The starting design was a 116-residue nanobody (VHH) directed against a DUF427 domain-containing protein from Dikarya. The structures described here were computed rather than measured, as was every verdict on whether a change strengthened, weakened or maintained binding.

Target sequence: MSCATAKIGKTVLAKTDQWECVEGNVYFPRSSLQDSTGAFSLVKCDASTHCPWKGKASYYDIVIAETETVISEAAWYYEEPYKAAQNIKDYIAFYKNKVDVVVVVE

Starting nanobody sequence: QVQLVESGGGLVRTGGSLRLSCAASGSIASIRPIKWYRQAPGLQREWIATILRTRPPMYASSVEGRFTGSRENEETVYLYLNNLEPEDTAVYYCEVSDLELGVDYWGQGTQVTVSS

In silico complex, binder last:
């Protein structure tokens, strides 16, 4: 059974059996976010970047509720990706140096 | 020891407002986030808000924009319920976690009933 998981310490941010992989990054559907427990929050920040074929990326800081720790600019998404990247529209990717992203493929 | 007491529930009509209070006492209650949950009859308990100590509160999407949390002091938090709908009818609980012991402390709850 294949599964992708994103977590910080013991806090699970996302878990899914269906994701997109683009340029080595795991893109999680928004429905896979484990944000219904109050363990963390995604806070949109002012950072953005631009990819010539994916479009403009917007960024989130991640706030861990129990420690009130902020992981700055730890996640990104494409709200209006270009045509070649429509498969990841609104999906969330996390920087692997800030978030523990694990994929298990069977 | 941690003790939590909710209050402020009642019967209101659709569109009405209430202010819930959570009085939390004990060694960890003053240094931990205080969470609000609710449970409607026959449903699982649902997280709705977390009142942080140093950052703006967190909200579940189901209540964001309508409910507002605030901290009065280290032991007391409020949850303002605005634009109430019949679907908001539930027992509202506050909770604090002791991460070292792995134990959650809950209040006994306060009933909110929204009539159409």
């Amino acid at each position: 059974m294949s599964c992708a998981t994103a977590k910080i310490g013991k806090t699970v941010l996302a878990k899914t059996d269906q994701w997109e992989c683009v340029e080595g990054n795991v893109y999680f559907p928004r429905s896979s976010l484990q944000d219904s427990t109050g363990a963390f929050s995604l806070v949109k920040c002012d950072a953005s970047t631009h990819c010539p074929w994916k479009g403009k990326a917007s960024y989130y800081d991640i706030v861990i509720a129990e420690t009130e720790t902020v992981i700055s600019e730890a996640a990104w998404y494409y709200e209006e990706p270009y045509k070649a990247a429509q498969n990841i529209k609104d999906y969330i990717a996390f920087y692997k140096n800030k978030v523990d992203v694990v994929v298990v493929v069977e | 020891q941690v003790q939590l007491v909710e209050s402020g529930g009642g019967l209101v009509r659709t569109g009405g407002s209430l202010r819930l209070s959570c009085a939390a006492s004990g060694s960890i209650a003053s240094i931990r986030p205080i969470k609000w949950y609710r449970q409607a009859p026959g449903l699982q308990r649902e997280w709705i808000a977390t009142i942080l100590r140093t950052r703006p509160p967190m909200y579940a999407s189901s209540v964001e924009g309508r409910f507002t949390g605030s901290r009065e002091n280290e032991e007391t938090v409020y949850l303002y319920l605005n634009n109430l709908e019949p679907e908001d009818t539930a027992v509202y609980y506050c909770e604090v976690s002791d991460l070292e012991l792995g134990v959650d402390y809950w209040g006994q709850g306060t009933q909110v009933t929204v009539s159409s």

Residues are numbered sequentially along each chain, without an antibody numbering scheme. The nanobody met the target largely through CDR2. Its L52 lay against target A65 and E68, R55 against V63 and V70, and M58 against F40, S41, V63 and A65. The backbones of binder R53 and T54 formed hydrogen bonds to target E68, with T54 adding a further bond to the same residue.

Target E66, in a helix, formed a salt bridge with K35 of CDR1 and contacted P33 of CDR1 and L99 of CDR3. The binder's framework residue W47 rested on the target loop S36, T37 and G38. Each step below modified the running best and was compared with it.

## Step 1: R55→L

The substitution R55→L in CDR2 was predicted to strengthen binding. The arginine had lain against target V63 and V70, whereas the leucine contacted E68 and V70. A nonpolar side chain probably suited this valine-bearing strand surface better than a long, charged one. The gain came despite the loss of the salt bridge between binder K35 and target E66. The variant became the running best.

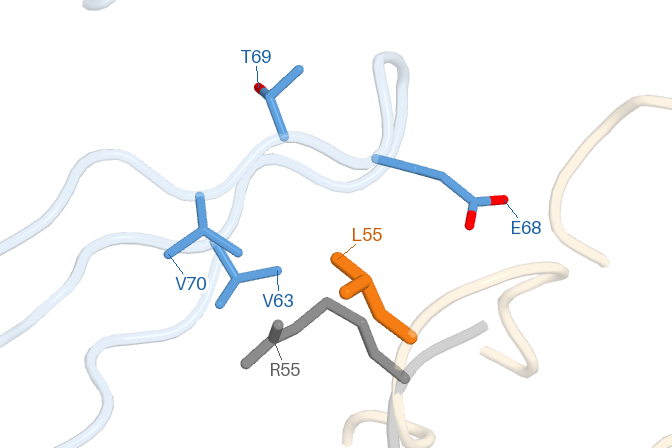
R55→L is shown near target V63, E68, T69 and V70, with the old side chain in gray, the new one in orange and target residues in blue. These views use one predicted model apiece and draw its polar contacts as dashes; the text follows the consensus of the predictions, so the two can differ.

## Step 2: L52→N

With L52→N in CDR2, predicted affinity decreased sharply. The leucine had been seated against target A65 and E68, but the asparagine variant could not be placed reliably on the target, so its contacts were unknown. Asparagine is close to leucine in size but polar, and burying its amide beside an alanine would likely cost hydrogen bonds to water without replacing them. L52 was retained.

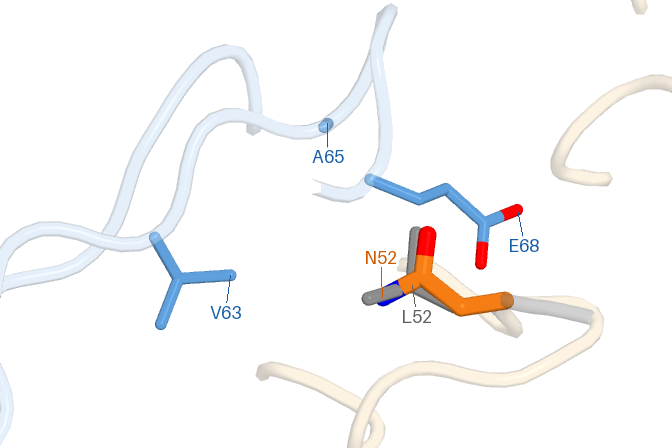
L52→N is shown near target V63, A65 and E68, with the variant laid onto the earlier design's pose.

## Step 3: L52→S and R53→H

The neighboring CDR2 substitutions L52→S and R53→H were together predicted to destabilize the complex severely. Before the change, binder L52 had contacted target A65 and E68, and the backbone of R53 had bonded to E68. Afterwards, no dependable binding arrangement emerged. Losing nonpolar bulk at position 52 was a plausible cause, in line with step 2, but the effect of the histidine could not be separated. Neither substitution was kept.

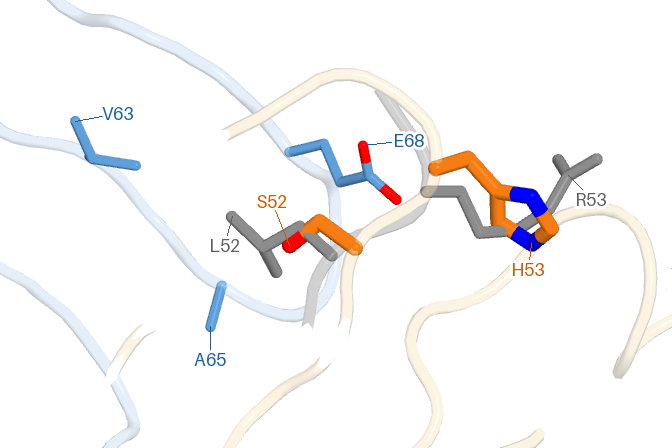
L52→S and R53→H are shown with target V63, A65 and E68.

## Step 4: P33→S and T54→R

Combining P33→S in CDR1 with T54→R in CDR2 left predicted affinity essentially unchanged. In the running best, the proline only grazed target A65 and E68, and the serine made no consistent contact. The arginine preserved the hydrogen bond from the binder's backbone to target E68, while the threonine's additional bond to that residue gave way to one with the E68 backbone.

The pair may have been tolerated because the proline contributed little and the backbone bond survived, although opposing effects could also have cancelled. The running best stood.

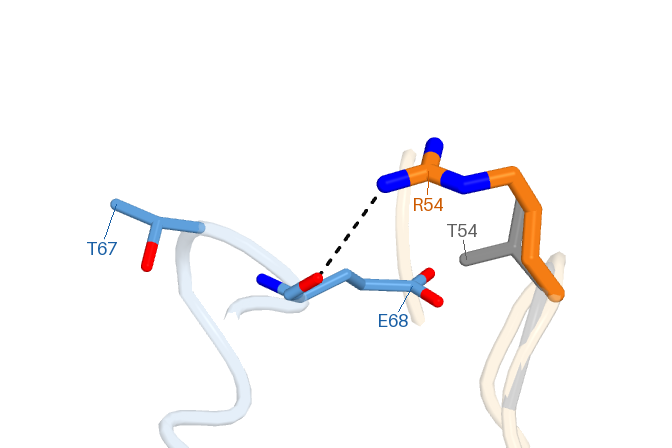
T54→R is shown with target T67 and E68.

## Step 5: K35→L and L52→M

The modelled interface improved when K35→L in CDR1 was paired with L52→M in CDR2. The lysine, no longer in a salt bridge, had brushed target T37 and G38, and the leucine made similarly light contact with T37. The methionine occupied the same site as the former L52, against target A65 and E68.

These nearly identical contacts did not explain the gain. Removing an unpaired charge from the interface might have helped, as might the closer fit of a flexible methionine, but neither substitution was tested alone. Both were carried forward into the running best.

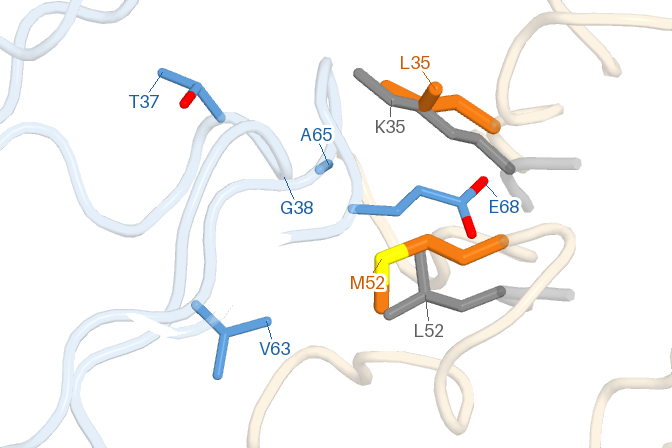
K35→L and L52→M are shown with target T37, G38, V63, A65 and E68.

## Step 6: T50→K

T50→K in CDR2 was expected to reduce affinity greatly. The threonine had formed a hydrogen bond to the backbone of target G38, and the lysine variant yielded no trustworthy model of the complex. A short hydroxyl-bearing side chain can bond to a loop backbone at close range. Lysine probably could not reproduce that geometry, and would have brought length and charge into a confined space. The threonine stayed.

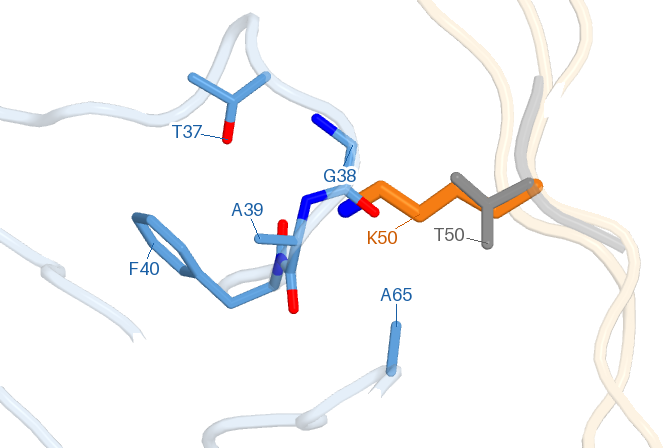
T50→K is shown near target T37, G38, A39, F40 and A65, with the variant laid onto the earlier design's pose.

## Step 7: L55→V

Predicted affinity decreased with L55→V in CDR2. In the running best, the leucine extended across target E68, T69 and V70, whereas the valine reached only E68. Both side chains are nonpolar, so the result suggested that the position also needed enough length to reach along the target strand. The substitution was not adopted.

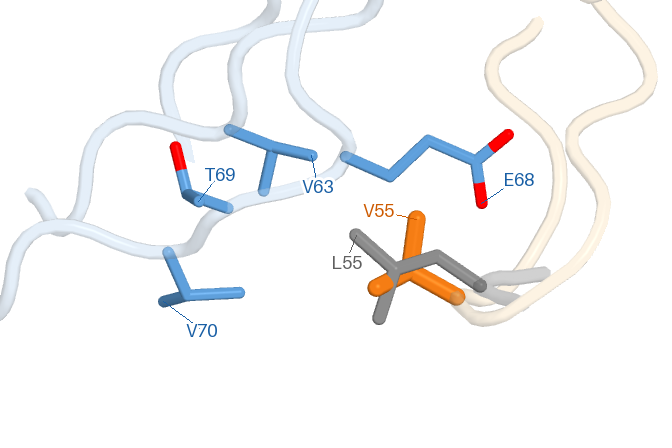
L55→V is shown with target V63, E68, T69 and V70.

## Step 8: R53→Q

The CDR2 substitution R53→Q was predicted to leave binding about as strong as before. Arginine and glutamine made the same hydrogen bond to target E68 through the binder's backbone, which probably explained why the positive charge was dispensable. Nearby, binder R32 exchanged a hydrogen bond to the backbone of target E66 for a salt bridge with that residue. With no net advantage, the running best kept R53.

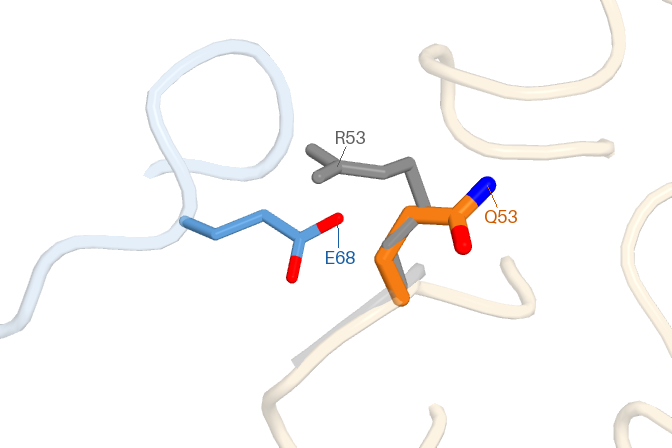
R53→Q is shown with target E68.

## Step 9: E100→W

E100→W in CDR3 had no appreciable effect on predicted affinity. Neither the glutamate nor the tryptophan maintained contact with the target. A large aromatic side chain can bury considerable surface, but only when a partner lies within reach, and this position appeared to sit outside the interface. The running best was unchanged.

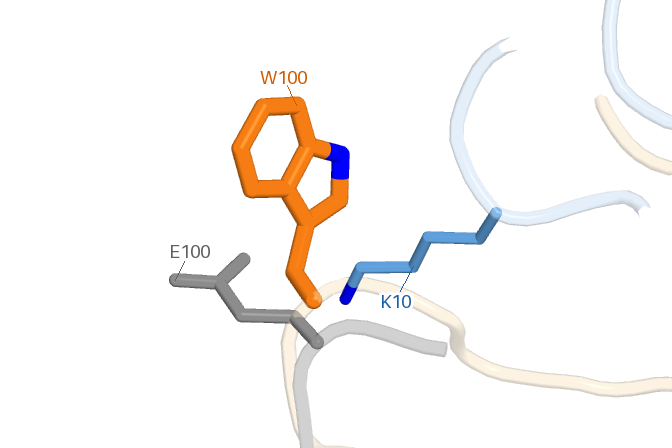
E100→W is shown with target K10.

## Step 10: L99→F

After L99→F in CDR3, the predicted stability of the complex remained about the same. The phenylalanine lay against target E66, as the leucine had. Elsewhere, binder P33 gained contact with target E68 and binder M52 with V63, without a clear benefit. Beside a charged glutamate, the aromatic ring presumably found little additional nonpolar surface to cover. L99 was retained.

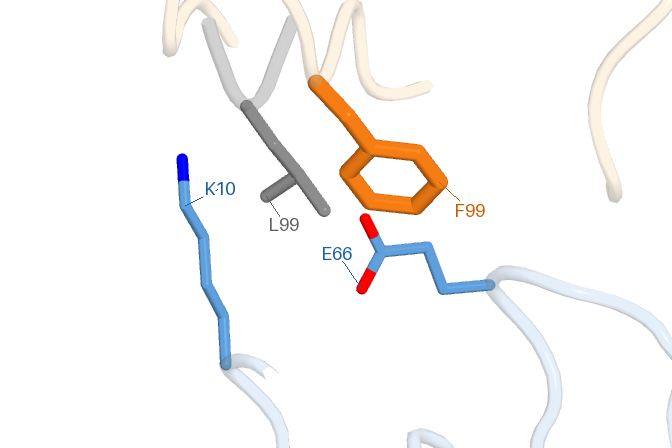
L99→F is shown with target K10 and E66.

## Step 11: L35→V

Shortening a CDR1 side chain through L35→V was predicted to weaken binding substantially. The leucine had made slight contact with target T37, and the valine made none that persisted, although binder M52 gained contact with target V63.

So small a loss of contact did not account for so large an effect. Both lysine and leucine are longer than valine and unbranched at the beta carbon, so they may have filled space or supported neighboring binder residues in a way that valine could not. The running best kept L35.

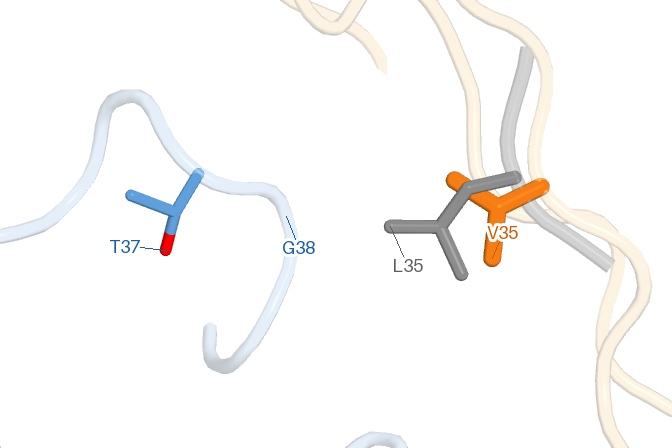
L35→V is shown with target T37 and G38.

## Step 12: M52→I and M58→F

The modelled interface deteriorated when M52→I and M58→F were introduced together in CDR2. The isoleucine retained the contacts of M52 with target A65 and E68, and the phenylalanine retained those of M58 with F40, S41, V63 and A65. Binder R32, however, lost its hydrogen bond to the backbone of target E66.

Each substitution replaced a flexible side chain with a more constrained one, and either could have shifted the fit. This step alone could not assign the loss, and the pair was not carried forward.

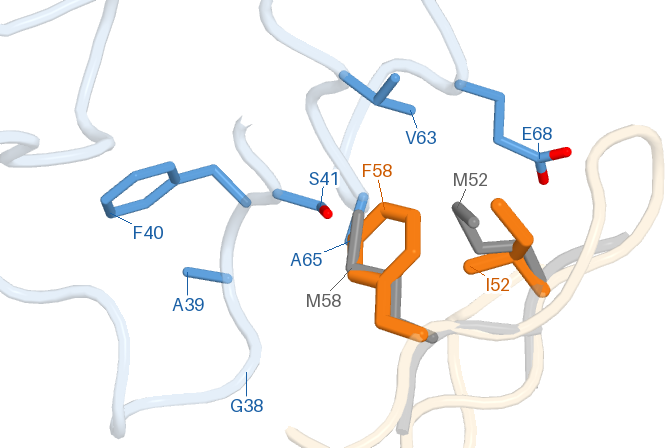
M52→I and M58→F are shown with target G38, A39, F40, S41, V63, A65 and E68.

## Step 13: M52→F

M52→F in CDR2 produced a large decrease in predicted affinity. The methionine had fitted against target A65 and E68, whereas the phenylalanine variant had no reliably defined position on the target. Its rigid ring was probably too bulky for the site. Together with the earlier variants, this suggested that position 52 required a particular shape as well as nonpolar character. M52 remained in place.

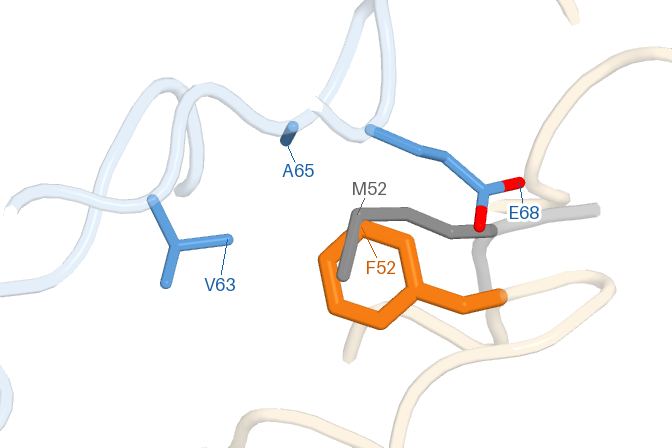
M52→F is shown with target V63, A65 and E68.

## Step 14: M58→F

On its own, M58→F in CDR2 was expected to enhance affinity. The phenylalanine kept the methionine's contacts with target F40, S41 and A65, gave up V63 and gained G38, while binder M52 picked up the contact with V63. The flat ring likely suited this broad patch, where glycine and alanine allow a close approach. The variant became the running best.

This design differed from the step 12 variant only at position 52, which implicated the isoleucine in that earlier loss. Its beta branch may have fitted poorly where leucine and methionine were accommodated.

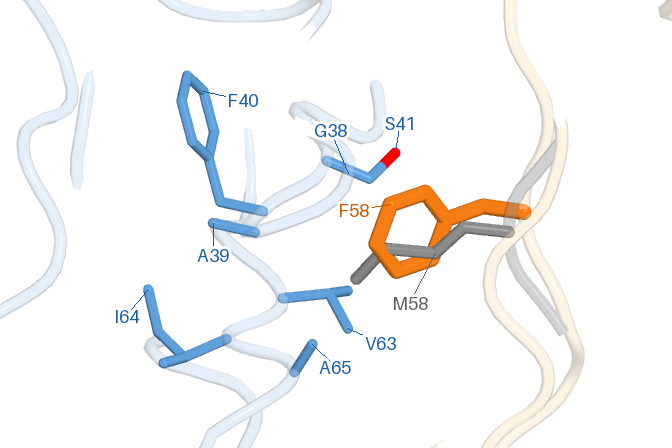
M58→F is shown with target G38, A39, F40, S41, V63, I64 and A65.

## Step 15: L55→P

L55→P in CDR2 was predicted to destabilize the complex markedly. The leucine had spanned target E68, T69 and V70, but the proline contacted only E68, and neighboring binder T54 lost a hydrogen bond to that glutamate. Like valine, proline appeared too short for the strand surface. It also lacks a backbone NH and restricts loop geometry, which may have accounted for the greater penalty. The leucine was kept.

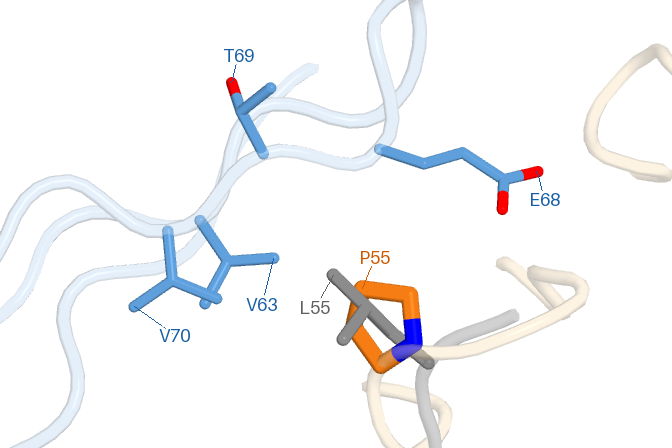
L55→P is shown with target V63, E68, T69 and V70.

## Step 16: P33→Y

With P33→Y in CDR1, predicted affinity decreased. The proline had by now settled against target A65 and E68, whereas the tyrosine contacted A65 and E66. Binder L55 gained a backbone hydrogen bond to target E68 but lost contact with T69. Because a small serine had been tolerated in the paired change of step 4, the tyrosine's bulk was a likelier cause than the loss of proline itself. The substitution was not adopted.

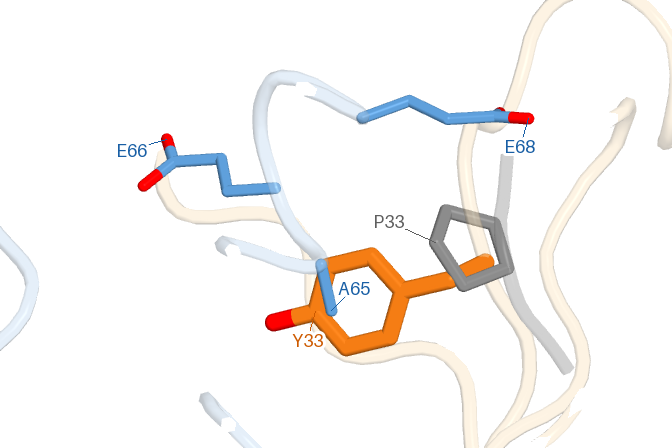
P33→Y is shown with target A65, E66 and E68.

## Final design and interface preferences

The best design overall came from step 14 and carried K35→L, L52→M, R55→L and M58→F. It was predicted to bind far more strongly than the starting nanobody, and its interface was modelled with confidence.

Final nanobody sequence: QVQLVESGGGLVRTGGSLRLSCAASGSIASIRPILWYRQAPGLQREWIATIMRTLPPFYASSVEGRFTGSRENEETVYLYLNNLEPEDTAVYYCEVSDLELGVDYWGQGTQVTVSS

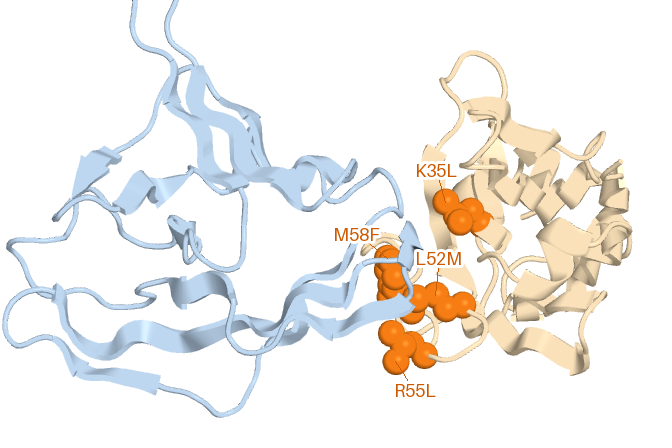
The final complex is shown with the target in pale blue, the binder in pale orange and the side chains that differ from the start as orange spheres.

The predictions favored a binder whose CDR2 covered the target with well-fitted nonpolar side chains. These were a flexible methionine at position 52 against target V63, A65 and E68, a leucine at 55 reaching along E68, T69 and V70, and a phenylalanine at 58 over G38, F40, S41 and A65. The target loop from S36 to G38 was held by binder W47, by L35 and by the short, polar T50, which bonded to the G38 backbone.

Target E68 was anchored by hydrogen bonds from binder positions 53 and 54, largely through their backbones, and some side-chain variation was tolerated there. Binder R32 bonded to the backbone of target E66 and L99 lay against that residue, while P33 rested on A65 and E68. A salt bridge to E66 was not required for the predicted gains, and aromatic side chains at binder positions 99 and 100 added nothing evident.

The predictions argued against polar, beta-branched or aromatic side chains at binder position 52, and against lysine at 50, valine at 35 and tyrosine at 33. At position 55, they disfavored both the charged arginine and the shorter valine and proline.